The target was the ethyl tert-butyl ether degradation protein EthD.

Target sequence: MASITILYPSGHDFDIKYYLQTHMPLVSASWKGEGLKSWEITQFAPGQIYQIQAILKFESLAAWEAASTGKNSETVFGDIPNFTTAKPVVIKGTIHGSENVV

Starting minibinder sequence: NNSSSMSDAELERLMERVVTLAERGASEEEILRVASREARRAGVSERAVRRLRKVTRAYIMGFDIFGGEGHERASAHALDRFIEIVRSQ

Co-folded model of the target and the binder:
């Protein structure tokens, strides 16, 4: 299982309503057959260097690399201007553990 | 009809130019301007030029996000889209 962290810098317009109601469903539809397992969106508190975080869980880093450079990436990346002028930063890694403490 | 304004080989060379500009750190605006101008000079319709711009912008976004990693697969896909757009204009 891989975790993909996508960070949108502060200082740009960001339409979180469009992001949640249109973009993320588009991401789900585009990549569910390419290893995407789940996503979670965080809006950070004001005054920080990033404003929005997306966490995508993929079955593997290889699945993420294939999806993000594959045929559906045009659809996903082409939609970004519809909600933000920010250029996202992407950090990726392998999940080594998790627990729901309660 | 003039829908055959650019051959597959000419589109391949256009895509190679887009990739080269992205690798050299050219801005999105510069890359889009170059691609649009070449397509228009070759007689690509304005509707098809708008579609080519959308494909090029998506490619550049992916290139910028990943620092060029995986760009060969992404550029091959973008070229296939260029060919489809021009053939269907």
């Amino acid at each position: 299982m891989a975790s993909i962290t996508i960070l949108y810098p502060s200082g740009h317009d960001f339409d979180i309503k469009y992001y949640l109601q249109t973009h993320m469903p588009l991401v789900s539809a585009s990549w569910k057959g390419e290893g995407l397992k789940s996503w979670e969106i965080t809006q950070f508190a004001p005054g920080q260097i990033y404003q929005i975080q997306a966490i995508l869980k993929f079955e593997s880093l290889a699945a993420w690399e294939a999806a993000s450079t594959g045929k559906n990436s045009e659809t996903v990346f082409g939609d970004i201007p519809n909600f933000t002028t920010a250029k996202p930063v992407v950090i990726k890694g392998t999940i080594h553990g998790s627990e729901n403490v309660v | 009809n003039n829908s055959s304004s650019m051959s597959d080989a000419e589109l391949e060379r256009l895509m190679e130019r887009v990739v080269t500009l992205a690798e050299r750190g050219a801005s999105e605006e510069e890359i889009l301007r170059v691609a649009s101008r070449e397509a228009r000079r070759a007689g690509v319709s304005e509707r098809a030029v708008r579609r080519l711009r959308k494909v090029t912008r998506a490619y550049i976004m992916g290139f910028d996000i990943f620092g060029g990693e995986g760009h060969e697969r992404a550029s091959a896909h973008a070229l296939d889209r260029f060919i489809e757009i021009v053939r269907s204009q």

All structures and binding outcomes described here were computational predictions, and none was measured.

## Trial 1: position 64

With methionine in place of Asp64, on the binder's third helix, the predicted effect was neutral. Aspartate had rested against target Lys87 and made a backbone hydrogen bond with it. Methionine kept the packing without the bond, and binder Phe66 lost touch with target Val90. The starting design remained the current lead.

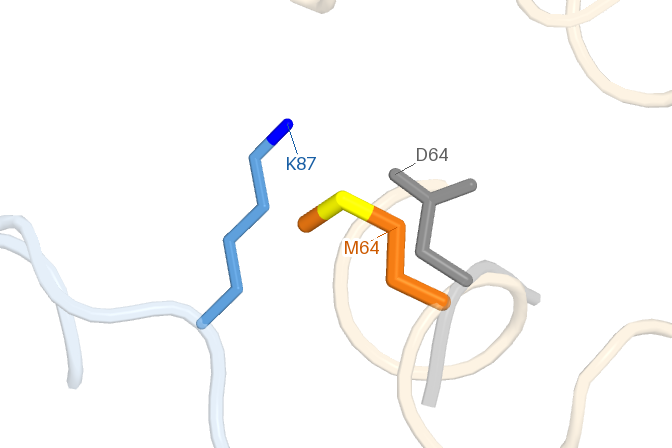
Methionine (orange) in place of binder Asp64 (gray), with target Lys87 (blue). Each close-up shows one of several predicted models, with close polar atoms joined by dashes; the text follows the consensus of the predictions, so the two can differ.

## Trial 2: position 73

Tyrosine in place of Arg73, on the binder's fourth helix, had a negative predicted effect. Arginine had both packed against target Thr69 and hydrogen-bonded to it. The variant could not be placed reliably on the target, so its contacts were unknown, but a rigid ring may have been a poor substitute for a long, flexible hydrogen-bond donor. Arg73 stayed.

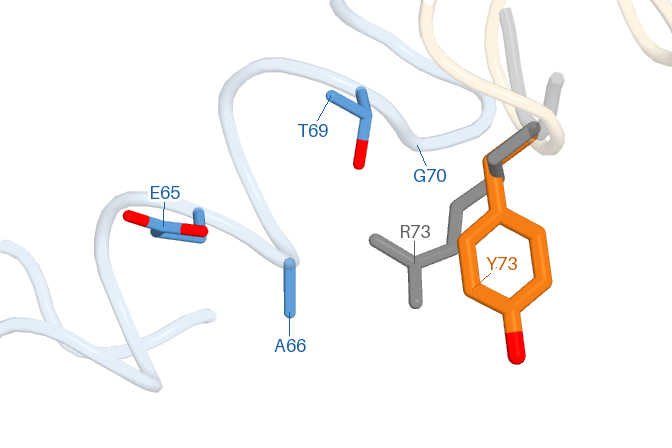
Tyrosine in place of binder Arg73, with target Glu65, Ala66, Thr69 and Gly70.

## Trial 3: position 74

The predicted effect of glycine in place of binder Ala74 was negative. This fourth-helix alanine had only grazed target Thr69, so its contacts explained little, and the variant's position on the target was uncertain. Glycine makes a backbone more flexible and may have loosened the helix. The change was dropped.

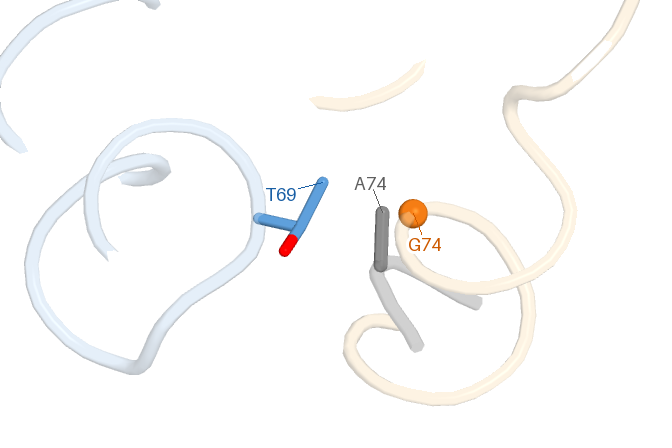
Glycine in place of binder Ala74, with target Thr69.

## Trial 4: positions 61, 64 and 81

The binder received isoleucine in place of Met61, tyrosine in place of Asp64 and lysine in place of Arg81. Together they had a negative predicted effect, and none was kept. On the third helix, Met61 had lain against the target's hydrophobic Phe77 and Ile80, and Asp64 against target Lys87. On the fourth, Arg81 had formed a salt bridge with target Glu74. No dependable arrangement emerged for the variant. Isoleucine preserved hydrophobicity and lysine preserved charge, so shape or reach may have mattered, though the tyrosine could equally have been responsible.

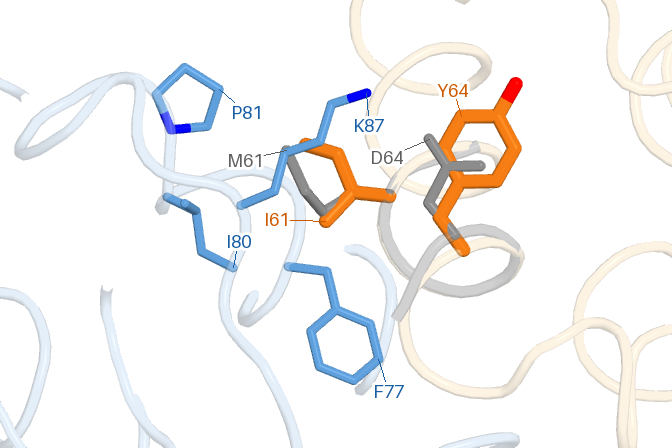
Isoleucine in place of binder Met61 and tyrosine in place of Asp64, with target Phe77, Ile80, Pro81 and Lys87.

## Trial 5: position 69

Arginine went in place of Glu69, in the loop between the binder's third and fourth helices, and the predicted effect was positive. Glutamate had formed a salt bridge with target Lys92 while sitting near the like charge of target Glu65. Arginine had no lasting contact with the target.

Nearby, binder Phe66 and His71 both gained packing against target Thr69. Phe66 gave up target Trp64 and Phe77, and binder Asp64 stopped packing against target Lys87. The benefit may have come from relieved repulsion or from this repacking. The variant became the current lead.

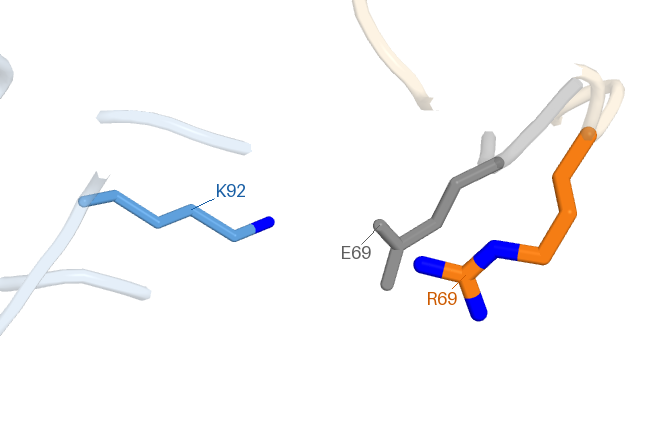
Arginine in place of binder Glu69, with target Lys92.

## Trial 6: positions 62, 73 and 77

This trial combined alanine in place of Gly62, lysine in place of Arg73 and tyrosine in place of His77, for a negative predicted effect. In the current lead, binder Gly62 had just brushed target Phe77, and binder Arg73 had only lightly touched target Ala66 and Thr69. Binder His77 had packed against target Lys71 and hydrogen-bonded to target Glu74. Without a trustworthy model of the new complex, the loss could not be traced to any one change. All were discarded.

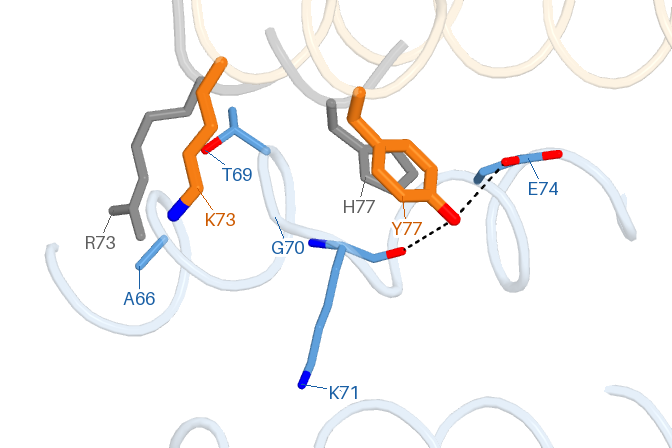
Tyrosine in place of binder His77 and lysine in place of Arg73, with target Ala66, Thr69, Gly70, Lys71 and Glu74.

## Trial 7: position 81

For alanine in place of binder Arg81, the predicted effect was negative. Arginine had lain against target Glu74 and paired with its negative charge. The variant's placement was unresolved, but alanine has neither the length nor the charge for that salt bridge, which probably accounted for the loss. Arg81 was retained.

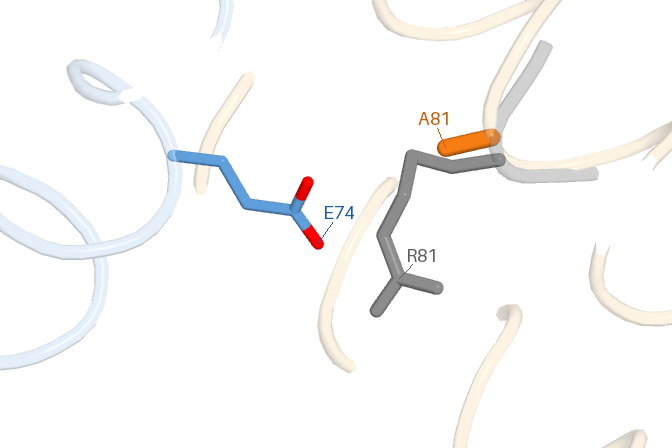
Alanine in place of binder Arg81, with target Glu74.

## Trial 8: positions 55, 58 and 61

The binder's third helix took methionine in place of Val55, glutamine in place of Ala58 and tyrosine in place of Met61. The predicted effect was strongly negative. Val55 and Ala58 had sat against target Glu74, and Met61 against target Phe77, Ile80 and Pro88. Every replacement was larger, so crowding was a plausible cause, although no reliable structure was available to show it. The current lead stood.

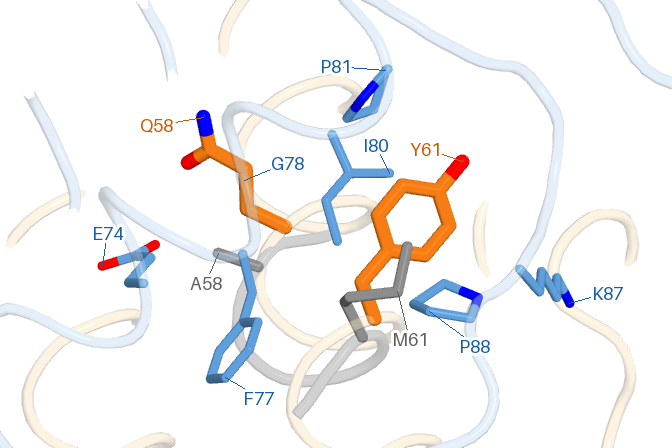
Tyrosine in place of binder Met61 and glutamine in place of Ala58, with target residues including Glu74, Phe77, Ile80 and Pro88.

## Trial 9: positions 66, 74 and 81

Valine in place of Phe66, serine in place of Ala74 and asparagine in place of Arg81 gave a negative predicted effect. Binder Phe66 had leaned on target Ser68 and Thr69, binder Ala74 had skimmed that threonine, and binder Arg81 had paired with target Glu74. How the variant would sit was unclear. Losing the salt bridge was a likely contributor, as in trial 7, but the other changes could not be judged separately. None was carried forward.

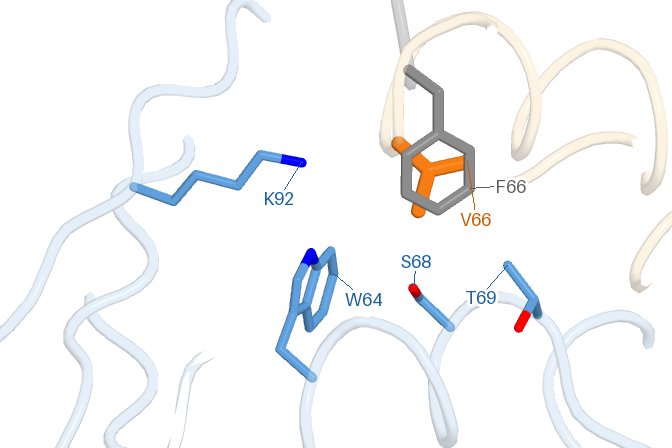
Valine in place of binder Phe66, with target Trp64, Ser68, Thr69 and Lys92.

## Trial 10: position 55

With glutamate in place of binder Val55, the predicted effect was strongly negative. Valine had offered a compact, uncharged surface to target Glu74. The variant found no convincing fit, plausibly because the change brought a negative charge up against that glutamate. Valine stayed.

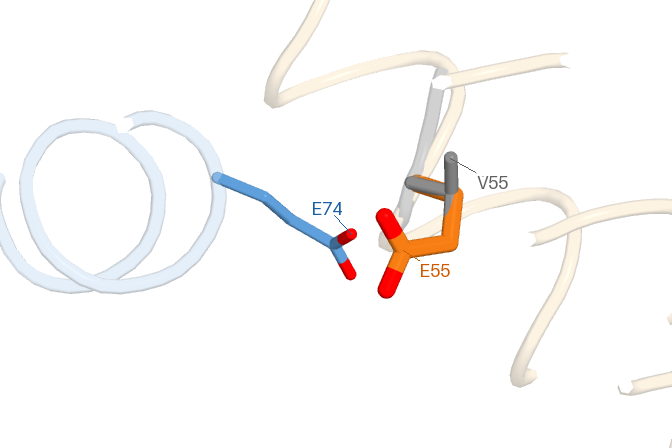
Glutamate in place of binder Val55, overlaid on the earlier design's pose, with target Glu74.

## Trial 11: position 58

Arginine in place of binder Ala58 had a strongly negative predicted effect. Alanine had fitted against target Glu74, and the variant's contacts could not be established. Although arginine carries the complementary charge, this site may have lacked room for it, a reading consistent with trial 8. The change was not kept.

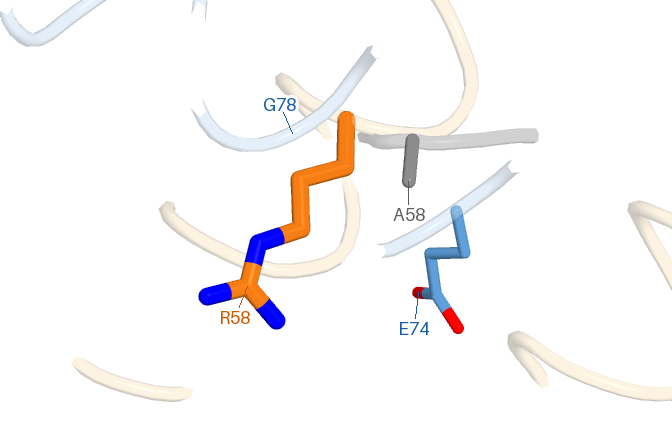
Arginine in place of binder Ala58, with target Glu74 and Gly78.

## Trial 12: position 66

When arginine went in place of Phe66, on the binder's third helix, the predicted effect was strongly positive. Arginine preserved the phenylalanine's packing against target Ser68 and Thr69 and added a hydrogen bond to the backbone of Ser68. This polar patch seemed to suit a side chain that could pack with its stem and donate a hydrogen bond from its tip.

Elsewhere, binder Met61 gained contact with target Pro81, and binder Ile65 with target Trp64. Binder His77 settled against target Gly70 and lost its hydrogen bond to target Glu74. This design, carrying Arg66 and Arg69, became the current lead.

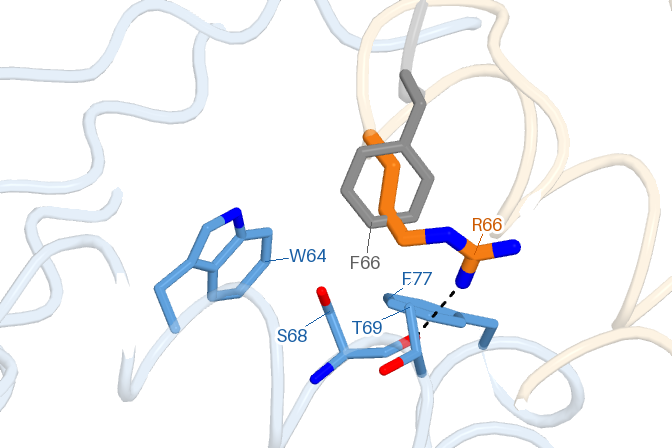
Arginine in place of binder Phe66, with target Trp64, Ser68, Thr69 and Phe77.

## Trial 13: position 81

The predicted effect of glutamate in place of binder Arg81 was strongly negative. The salt bridge and packing with target Glu74 gave way to a close approach of like charges, and binder Val55 also lost its contact with Glu74. Repulsion therefore appeared to disturb packing on the neighbouring helix as well. The current lead kept Arg81.

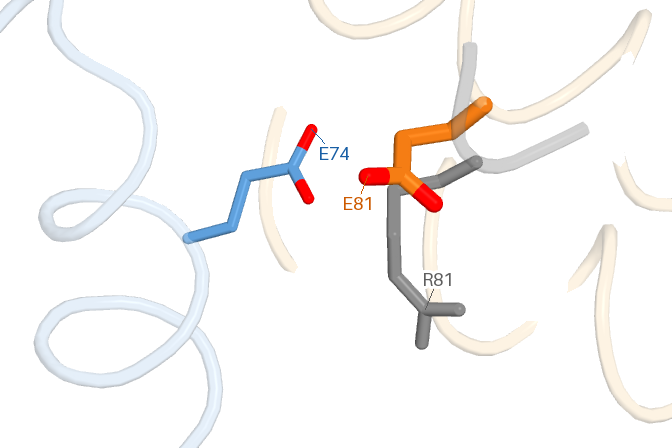
Glutamate in place of binder Arg81, with target Glu74.

## Trial 14: position 77

Tyrosine in place of binder His77, this time alone, had a strongly negative predicted effect. Histidine had rested on target Gly70, whereas tyrosine lay against target Lys71. Binder Arg66 also gained a backbone hydrogen bond with target Lys92. The larger ring may have seated poorly in this particular design, but the contacts did not explain so large a loss. The variant was set aside.

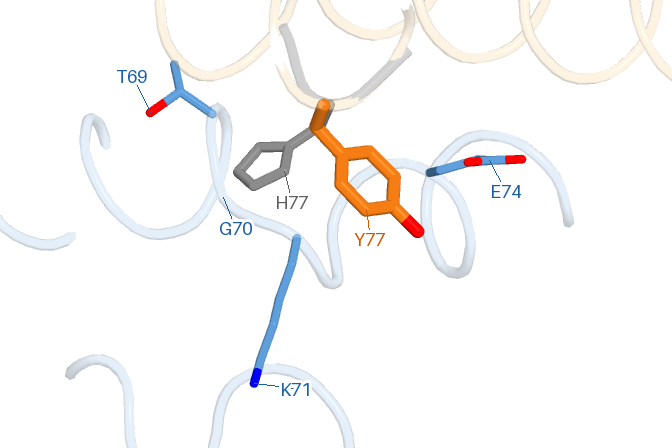
Tyrosine in place of binder His77, with target Thr69, Gly70, Lys71 and Glu74.

## Trial 15: positions 65, 71 and 81

The binder changes were valine in place of Ile65, glutamine in place of His71 and histidine in place of Arg81. Their joint predicted effect was strongly negative. The shorter valine still touched target Trp64, Phe77 and Val90 but no longer reached Pro88. Glutamine lost the contacts His71 had made with target Glu65 and Thr69. His81 packed against target Glu74, with a hydrogen bond replacing the salt bridge. Any of these losses could have contributed, and the current lead was unchanged.

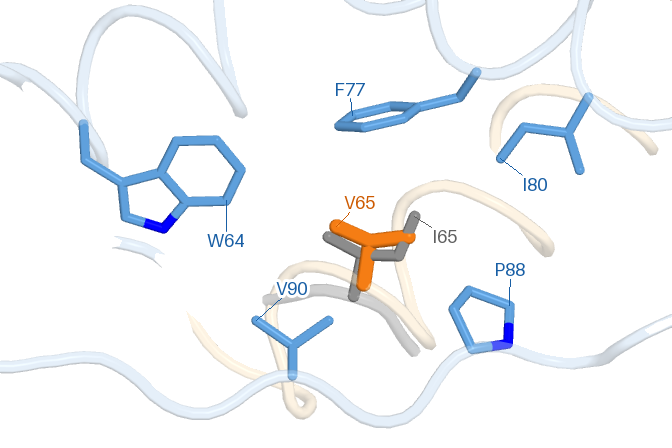
Valine in place of binder Ile65, with target Trp64, Phe77, Ile80, Pro88 and Val90.

## Trial 16: positions 62, 73 and 81

With alanine in place of Gly62, lysine in place of Arg73 and glutamate in place of Arg81, the predicted effect was strongly negative. Binder Ala62 made fuller contact with target Phe77 than glycine had. Binder Arg73 had packed against target Thr69 and hydrogen-bonded to it and to the backbone of target Ala66, whereas lysine bonded only to the Thr69 backbone. Binder Glu81 had no stable partner, so the salt bridge was gone.

The binder also shifted. Its Val55 and Ala58 left target Glu74, and its His71 left target Thr69. Its Lys54 and Ala58 met target Pro81, with Lys54 hydrogen-bonding to target Asn82. Given trial 13, the charge reversal was a likely cause of the decline. No change was kept.

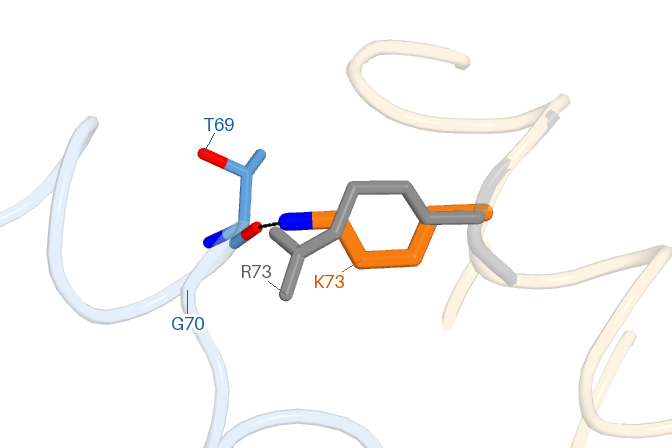
Lysine in place of binder Arg73, with the old binder overlaid on the new pose beside target Thr69 and Gly70.

## Trial 17: positions 23, 69 and 77

The binder received arginine in place of Glu23, glutamate in place of Arg69 and tyrosine in place of His77. The predicted effect was positive. Position 23, on the first helix, had no persistent target contact before or after. The restored Glu69 regained its salt bridge with target Lys92, along with its proximity to target Glu65. Tyr77 spread across target Thr69, Gly70 and Lys71, where histidine had covered only Gly70. Binder Arg73 added a hydrogen bond to the backbone of target Thr69, while binder His71 lost contact with that residue.

Tyr77 alone had been strongly unfavorable, and replacing Glu69 had earlier helped, so these residues appeared to depend on their surroundings. Perhaps the restored salt bridge positioned the binder so that the ring could lie more fully on the target, but no single change could be credited. All were carried into the new current lead.

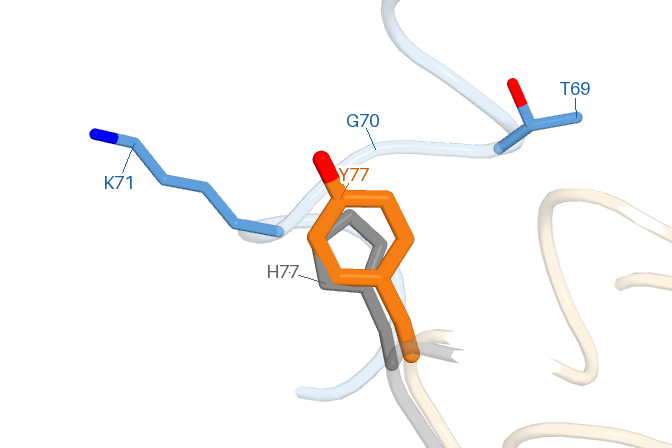
Tyrosine in place of binder His77, with target Thr69, Gly70 and Lys71.

## Trial 18: positions 61, 65 and 81

Valine in place of Met61, glutamine in place of Ile65 and glutamine in place of Arg81 had a strongly negative predicted effect. Binder Met61 had covered target Phe77, Ile80 and Pro81, and binder Ile65 had covered target Trp64, Phe77, Pro88 and Val90. Binder Arg81 had paired with target Glu74. The variant yielded no credible complex. Shorter or more polar side chains probably suited the hydrophobic patch less well, though their cost could not be separated from that of the lost charge. The changes were dropped.

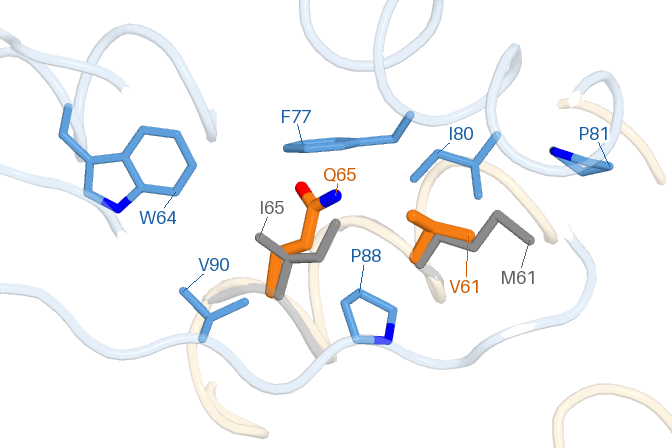
Glutamine in place of binder Ile65 and valine in place of Met61, overlaid on the earlier design's pose, with target Trp64, Phe77, Ile80, Pro81, Pro88 and Val90.

## The resulting design

The best design came from trial 17. It had a confidently modelled interface and was predicted to be far better than the start. It carried arginine in place of Glu23, arginine in place of Phe66 and tyrosine in place of His77, with position 69 back to its original glutamate.

Final sequence: NNSSSMSDAELERLMERVVTLARRGASEEEILRVASREARRAGVSERAVRRLRKVTRAYIMGFDIRGGEGHERASAYALDRFIEIVRSQ

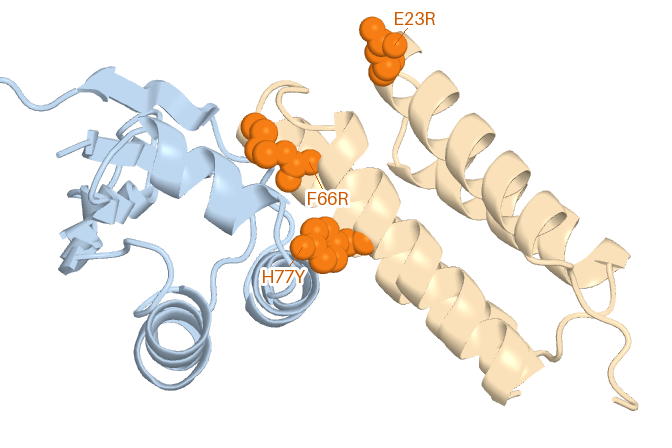
The final complex, with the target pale blue, the binder pale orange and its changed side chains Arg23, Arg66 and Tyr77 as orange spheres.

## What the predictions favored

Around target Glu74, the predictions favored a salt bridge from binder Arg81 and close packing from the small, uncharged Val55 and Ala58. On the hydrophobic patch around target Phe77, they favored nonpolar side chains with good reach, binder Met61 and Ile65, although these were only ever changed alongside other residues.

Along target Ala66 to Thr69, the preference was for long hydrogen-bond donors able to reach the backbone, supplied by binder Arg66 and Arg73, with Ala74 packed alongside. Binder Tyr77 was favored only together with Glu69 and Arg23. Binder Asp64 ended in a salt bridge with target Lys87, though methionine had been tolerated there at the start.

The changes to avoid, on these predictions, were chiefly a negative charge at binder position 55 or 81, a bulky residue at 58, and tyrosine at 77 on its own. Alanine at 81, tyrosine at 73 and glycine at 74 were also disfavored.